# Minibinder variants against HisH

The target is the imidazole glycerol phosphate synthase subunit HisH from an unclassified Thermoproteus.

Target sequence: MKIAILDYTVGNIGSLISALRRAGAEAFISRGEGLGEADAVILPGVGTFSAASRLAAVVKGYAGSKPMLGICLGMQLLFDSSEEGEGQGLSFFPGRVVRIDAERIPHIGWELTSAAGTCGLVDRGYYYYLHSYGVEAGGAPYEAAYIELRRRYVAAVCDEGRGIYGVQFHPERSGRRGLEVLRRFLKLART

Starting binder sequence: VDDYKMTPDQKEVFNAVMTAVDDRVEEFGVEYDEEFLEEIFKEPRERYPDEFIDFLLEEVKDYFQ

Predicted complex (target, then binder):
């Protein structure tokens, strides 16, 4: 299975590539080339919303034909816009990414994540988070998991019809549970 | 018990231990190492309730499964 990882900017994606290899996938880095040949696309969590929003637009035409997973920043790009900076998100889901309301910002560390049961991507458990922005929960059917800070935030999104998935945590830094999220995404990508 | 309620101090220890585990995996590869675990749990076992230590150890073991 061949996965394209979008290259918005210089960043540390080595852990993600290693985790994908352990999950049974080959990954290549793309700035838009080779997407048609890839089995799926990952929008990684490195960079800023402004820097990433322009390149991320290349995936718009693949909704419904190529599965996509957004990680951290990559999940945020699936929405309309962000308080982090300027730029248009992909607008696969409605809403604006906002600065989180939490005891400590950035929110760094292992946080209990609850599963909504809307798809089988994410199980309840502790996952590794590193973010200052998030999407406040609205109870929408595509919301697949949550964390509880001072407010409730979306931890995962799932749209099986279009093959669009996202997680706010870093699955590549979350041990067995994180690896299972990647494996489940790859399984969904095969169908 | 699904939700162990950690104090702020316990949550700091939880994060420190889980980060140390993840850093070792990143540096040396995925491998369960009882000597390493004994070393990082030595001080917490002396300072924190058994219930917290049992919870933390369960999460560390789950990390490796």
């Amino acid at each position: 299975m061949k996965i394209a990882i979008l290259d918005y900017t210089v960043g540390n994606i080595g852990s993600l590539i290693s985790a994908l290899r352990r999950a049974g996938a080959e990954a290549f880095i793309s700035r838009g080339e080779g997407l048609g040949e890839a089995d799926a696309v990952i929008l990684p969590g490195v960079g800023t919303f402004s820097a990433a929003s322009r390149l991320a637009a290349v995936v718009k035409g693949y909704a419904g034909s190529k599965p996509m997973l957004g990680i951290c920043l990559g999940m945020q790009l699936l929405f309309d816009s962000s308080e982090e900076g300027e730029g248009q998100g992909l607008s696969f889901f409605p809403g604006r990414v906002v600065r989180i309301d939490a005891e400590r910002i950035p929110h760094i560390g292992w946080e209990l994540t609850s599963a909504a049961g809307t798809c089988g991507l994410v199980d309840r458990g502790y996952y590794y988070y590193l973010h200052s922005y998030g999407v406040e929960a609205g109870g929408a059917p595509y919301e697949a998991a949550y964390i509880e800070l001072r407010r409730r935030y979306v931890a995962a999104v799932c749209d099986e019809g279009r093959g669009i998935y996202g997680v706010q945590f870093h699955p590549e830094r979350s041990g067995r549970r994180g690896l299972e999220v990647l494996r489940r995404f790859l399984k969904l990508a095969r169908t | 018990v699904d939700d162990y309620k950690m104090t702020p101090d316990q949550k700091e220890v939880f994060n420190a231990v889980m980060t140390a585990v993840d850093d070792r995996v990143e540096e040396f590869g995925v491998e369960y190492d009882e000597e390493f675990l004994e070393e990082i749990f030595k001080e917490p076992r002396e300072r924190y309730p058994d219930e917290f230590i049992d919870f933390l150890l369960e999460e560390v073991k789950d990390y490796f499964q």

All structures here are predicted, and the effect of each mutation is inferred from a model of the interface rather than measured.

## The binder's first and third helices

What does Y63Q do at the end of the binder's third helix?

The modelled interface improves. Tyr63 rests against the target's Trp110 and Gly175, whereas Gln63 hydrogen-bonds to the backbone of target Tyr126 and Arg177, keeping the main-chain bond to Arg176. The binder's Thr19 and Phe64 now reach Trp110, so the gain may come from both the amide's bonds and this rearrangement. The variant becomes the parent sequence, on which further mutations are made.

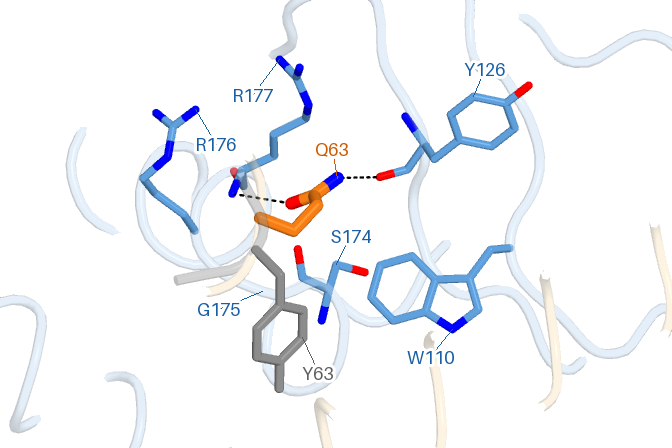
Y63Q near target Trp110, Tyr126 and Arg177, with the old side chain gray, the new one orange and target residues blue. Here and below, any dashes link polar atoms that lie close in one sampled model; the text goes by what most predictions agree on, which may be fewer bonds.

How does Y4T/E12D/F55V/E59Q compare?

It is predicted to bind much more weakly. The binder's Phe55 lies against target Tyr126, which the smaller valine fails to reach, and position 4 loses its faint contact with the same ring. Gln59 does pack there, and Asp12 preserves the salt bridge to target Arg104. Reduced aromatic cover for Tyr126 is a plausible cause, though no mutation is tested alone.

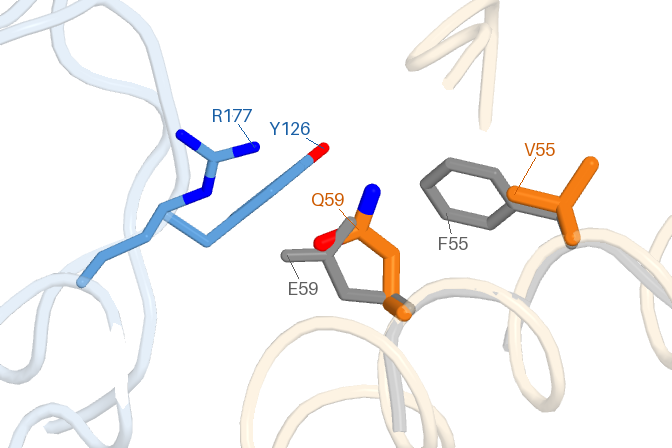
E59Q and F55V beside target Tyr126 and Arg177.

What happens with F14Y/M18I/T19V/Q63D?

The modelled interface deteriorates sharply, and the binder shifts on the target. Its Tyr14 and Ile18 still meet target Trp110, but Val19 has no hydroxyl to continue threonine's hydrogen bond to that residue. The short, charged Asp63 only grazes target Arg176, giving up glutamine's bonds, and the binder's Asn15 loses its hold on the Trp110 backbone. These lost polar contacts may together explain the result.

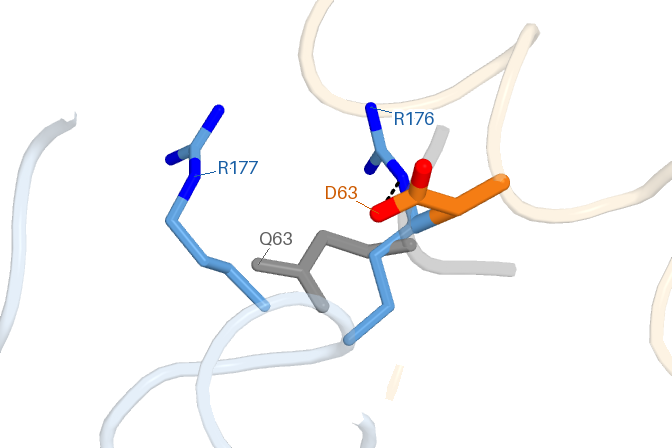
Q63D near target Arg176 and Arg177, with the old binder laid onto the new pose.

And N15V/T19I/E59Y?

The predicted effect is strongly negative, and the model cannot place the binder reliably, so there are no new contacts to interpret. In the parent sequence, Asn15 and Thr19 both hydrogen-bond to target Trp110, which valine and isoleucine side chains cannot do. That may matter, as may the bulk of tyrosine at binder position 59.

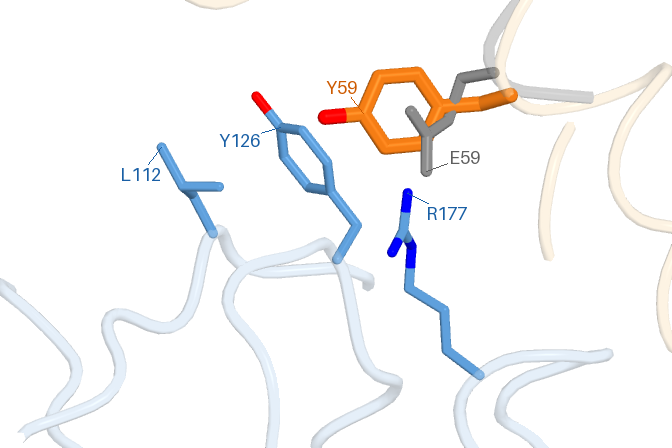
E59Y near target Leu112, Tyr126 and Arg177, with the variant laid onto the parent's pose.

What is the effect of Q63F alone?

Predicted binding is much weaker. Phe63 packs against the target's Trp110, Ser174 and Gly175 but cannot make glutamine's side-chain hydrogen bonds. The binder's Thr19 and Phe64 also lose contact with Trp110. In this background, a ring at 63 seems to cost more than its packing returns, and the parent sequence keeps Gln63.

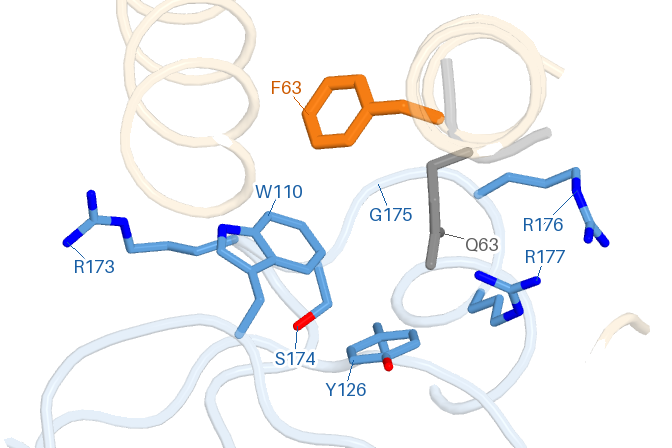
Q63F among target Trp110, Tyr126 and residues 173 to 177.

## Binder position 11 and target Glu111

What follows from K11E in the first helix?

The modelled interface deteriorates. The binder's Lys11 forms a salt bridge with target Glu111, while glutamate makes no lasting contact. Reversing the charge removes an attraction and probably sets two acids against each other.

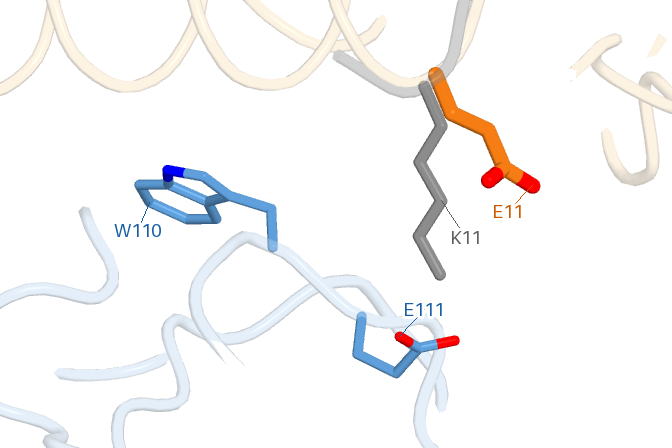
K11E beside target Trp110 and Glu111.

What about K11R at the same position?

Predicted binding is essentially unchanged. Arginine keeps the salt bridge to target Glu111 and adds a hydrogen bond to the backbone of target Trp110, without evident benefit. Taken with K11E, this suggests that positive charge matters more than which residue supplies it. Lys11 stays.

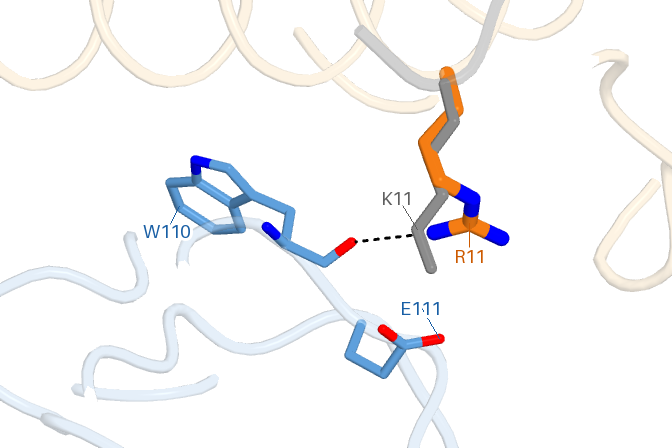
K11R beside target Trp110 and Glu111.

## Around the target's Trp110 and Arg176

How does D2T/E26N/V30D/Q63F fare?

This variant is predicted to bind more tightly and becomes the parent sequence. In the binder's loop after the first helix, Asp30 forms a salt bridge with target Arg176, where valine had no steady partner. Asn26 hydrogen-bonds to target Arg22, replacing glutamate's bond to target Ser15, and Thr2 only brushes target Arg124. Phe63 lies against the target's Trp110 and Gly175, both now also contacted by binder Asp22.

Since Q63F alone is strongly unfavorable, the gain depends on at least one of its companions. The new salt bridge is a reasonable candidate, but it is not isolated.

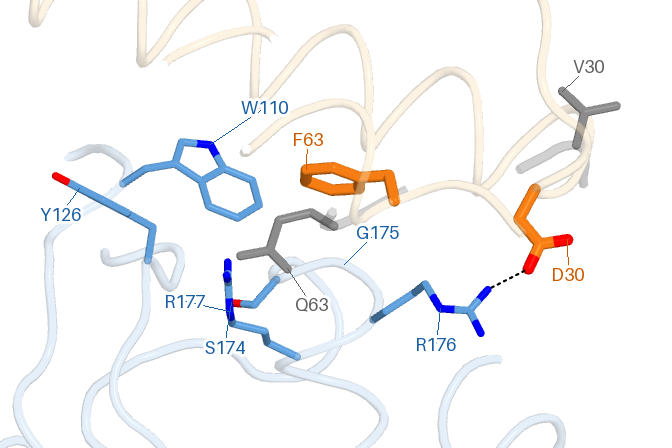
Q63F and V30D near target Trp110, Gly175 and Arg176.

What does T2D/D9A/N15D/D30L bring?

The modelled interface deteriorates greatly. Leu30 cannot continue the salt bridge to target Arg176. Asp15 retains asparagine's bond to the target's Trp110 backbone, but adds negative charge near target Glu111, whose salt bridge with binder Lys11 disappears. Binder positions 2 and 9 have little or no contact either way, so the two lost charge pairs are the likelier explanation.

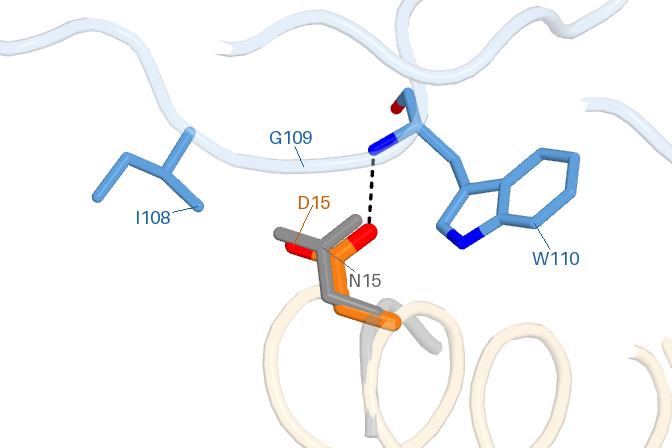
N15D beside target Ile108, Gly109 and Trp110.

Where does D3P/D23A/F63S lead?

The predicted effect is negative. Pro3 exchanges aspartate's salt bridge with target Arg124 for packing against target Leu112, and Ala23 drops a marginal contact with target Arg173. Ser63 is too small to replace phenylalanine against the target's Trp110 and Gly175. Either the lost charge pair or the lost packing could be responsible.

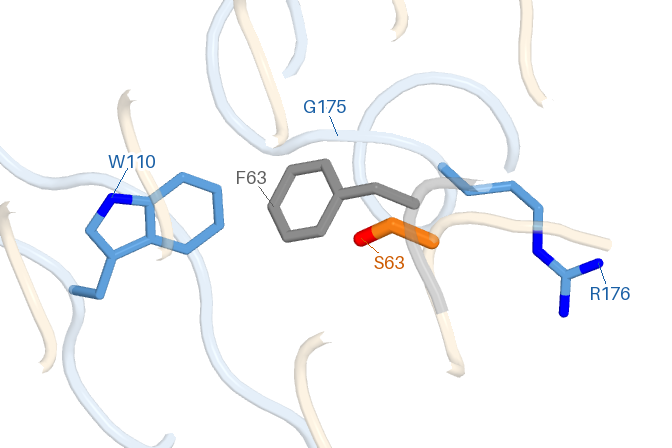
F63S near target Trp110, Gly175 and Arg176.

What comes of D30A/D62L/F63M/F64L?

Much weaker binding is predicted. Two binder acids go at once: Asp30, paired with target Arg176, and Asp62, paired with target Arg177. Their nonpolar replacements hardly touch the target. Met63 keeps phenylalanine's partners, and Leu64 gives up only a faint contact, which points toward the unpaired arginines as the main cost.

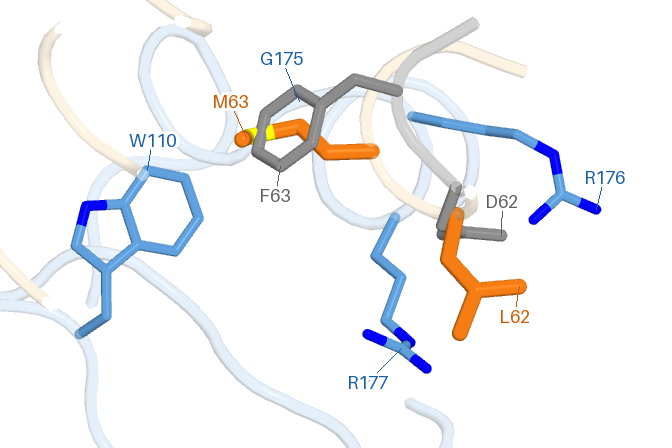
F63M and D62L near target Trp110, Arg176 and Arg177.

## The first helix and the loop that follows

How does the binder respond to F14Q/T19S/D22N?

Its modelled interface deteriorates. Phe14 spans the target's Trp110 and Tyr126, while Gln14 reaches only Tyr126. Ser19 preserves the hydrogen bond to Trp110, and Asn22 still packs there while bonding to the backbone of target Arg173 and Gly175. Losing the ring at 14 is the most visible change, although the lost charge at 22 may contribute.

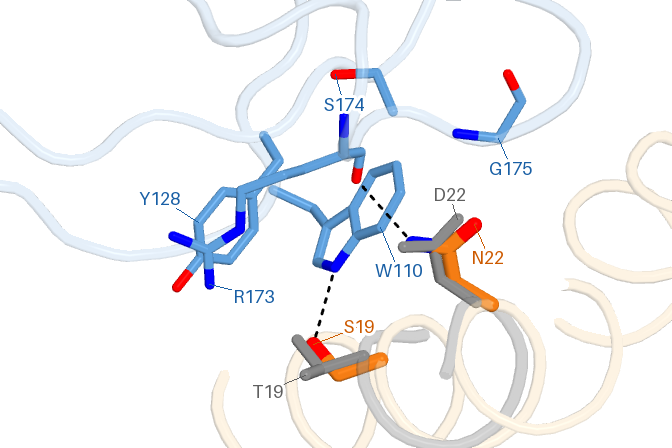
D22N and T19S near target Trp110, Arg173 and Gly175.

What is predicted for Y4F/T19I/N26T/Q65M?

The variant is expected to bind far more weakly. Ile19 cannot make threonine's hydrogen bond to target Trp110, and Thr26 loses asparagine's bond to target Arg22. The binder's Asp22 also lets go of the target's Trp110 and Gly175, while positions 4 and 65 remain marginal. Every variant with a nonpolar residue at 19 has done badly, suggesting a role for the hydroxyl, but each carries other mutations.

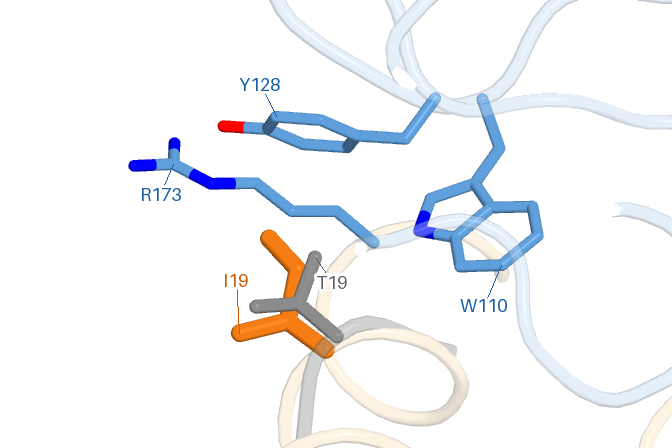
T19I near target Trp110, Tyr128 and Arg173.

What changes with T2D/D22S/E27G?

The modelled interface improves, making this the parent sequence. Ser22 gives up aspartate's contacts with the target's Trp110 and Gly175 and bonds to the backbone of target Arg173. Gly27 makes a main-chain hydrogen bond with Gly175, where glutamate had no steady contact, and Asp2 has no regular partner.

Nearby, the binder's Phe28 settles against the target's Ser18 and Ala19, and its Asn26 bonds to target Ser15. A smaller residue at 22 and a flexible glycine at 27 may let the loop approach more closely, though their contributions cannot be separated.

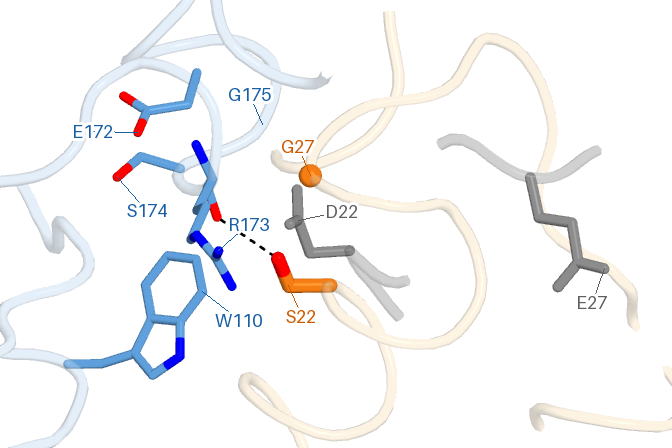
D22S and E27G beside target Trp110 and residues 172 to 175.

## The first helix and the C-terminal end

What does E12A/E59D/F63Y/Q65W do?

Its predicted effect is negative. Ala12 loses the salt bridge to target Arg104, and Asp59, shorter than glutamate, loses the one to target Arg177. Tyr63 adds hydrogen bonds to the target's Tyr126 and Arg177, and Trp65 makes a backbone bond to target Arg176. However, binder residues 22, 26 and 27 lose their hydrogen bonds to the target. The new contacts apparently do not make up for these losses.

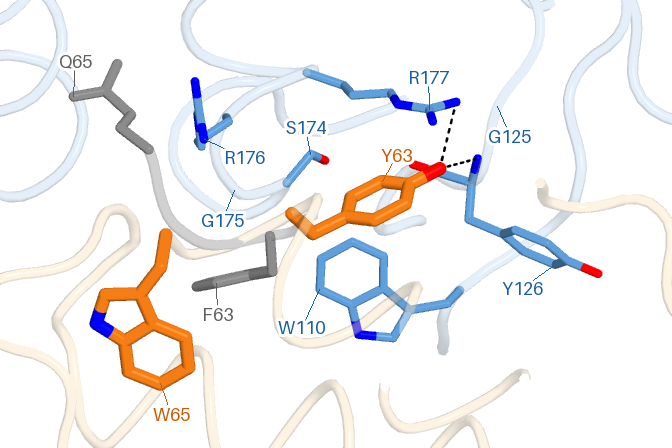
F63Y and Q65W near target Trp110, Tyr126, Arg176 and Arg177.

And how does K11R/E58A/Q65A compare?

It is predicted to bind more weakly. Arg11 again keeps the salt bridge to target Glu111 and bonds to the target's Trp110 backbone. Binder position 58 has no steady contact before or after, and Ala65 touches target Arg176 as glutamine does. These contacts do not explain the decline. It may reflect a looser binder loop, where Asn26, Gly27 and Phe28 each lose a contact. The parent sequence stands.

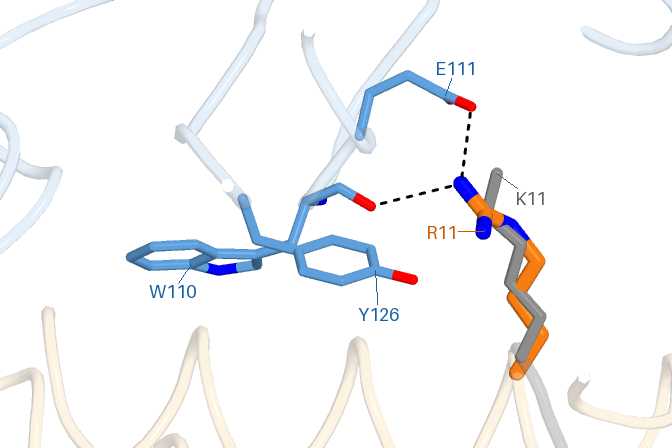
K11R near target Trp110, Glu111 and Tyr126.

## What the target asks of a binder

The best design is the T2D/D22S/E27G variant, which differs from the start by D22S/E26N/E27G/V30D/Y63F. Its interface is modelled with confidence, and it is predicted to bind much more tightly than the starting binder.

Final binder sequence: VDDYKMTPDQKEVFNAVMTAVSDRVNGFGDEYDEEFLEEIFKEPRERYPDEFIDFLLEEVKDFFQ

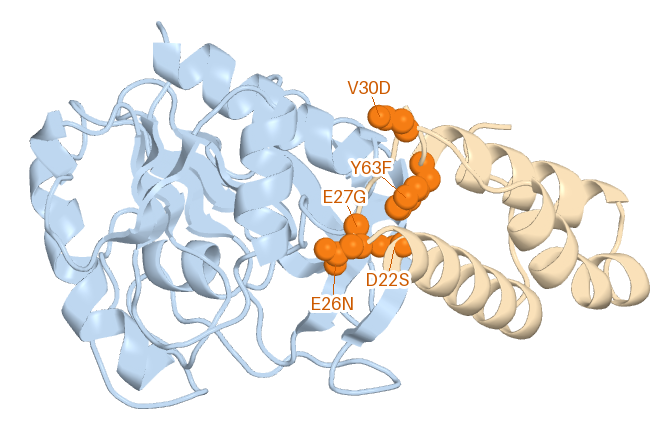
The final complex, with the target pale blue, the binder pale orange and side chains that differ from the start as orange spheres.

The predictions favor large nonpolar side chains over the target's Trp110 and Tyr126, supplied by the binder's Met6, Phe14, Met18, Phe55 and Phe63. Alongside them, binder Asn15 and a hydroxyl at 19 hydrogen-bond to Trp110. Position 63 depends on its surroundings: glutamine is preferred in the starting background, and phenylalanine succeeds only with accompanying mutations.

Around this center, the predictions favor complementary charges. Binder position 11 calls for lysine or arginine opposite target Glu111. Binder acids at 3 and 12 meet target Arg124 and Arg104, those at 59 and 62 serve target Arg177 and Arg176, and Asp30 ends up paired with target Arg22. The favored loop arrangement has Ser22, Asn26 and Gly27 making hydrogen bonds, with Phe28 against the target helix bearing Ser18 and Ala19.

The models argue against an acid at binder position 11, nonpolar residues at 15 or 19, loss of the rings at 14 or 55, and removal of the acids facing target arginines. Only the first of these is tested singly, so the others are inferences from grouped mutations.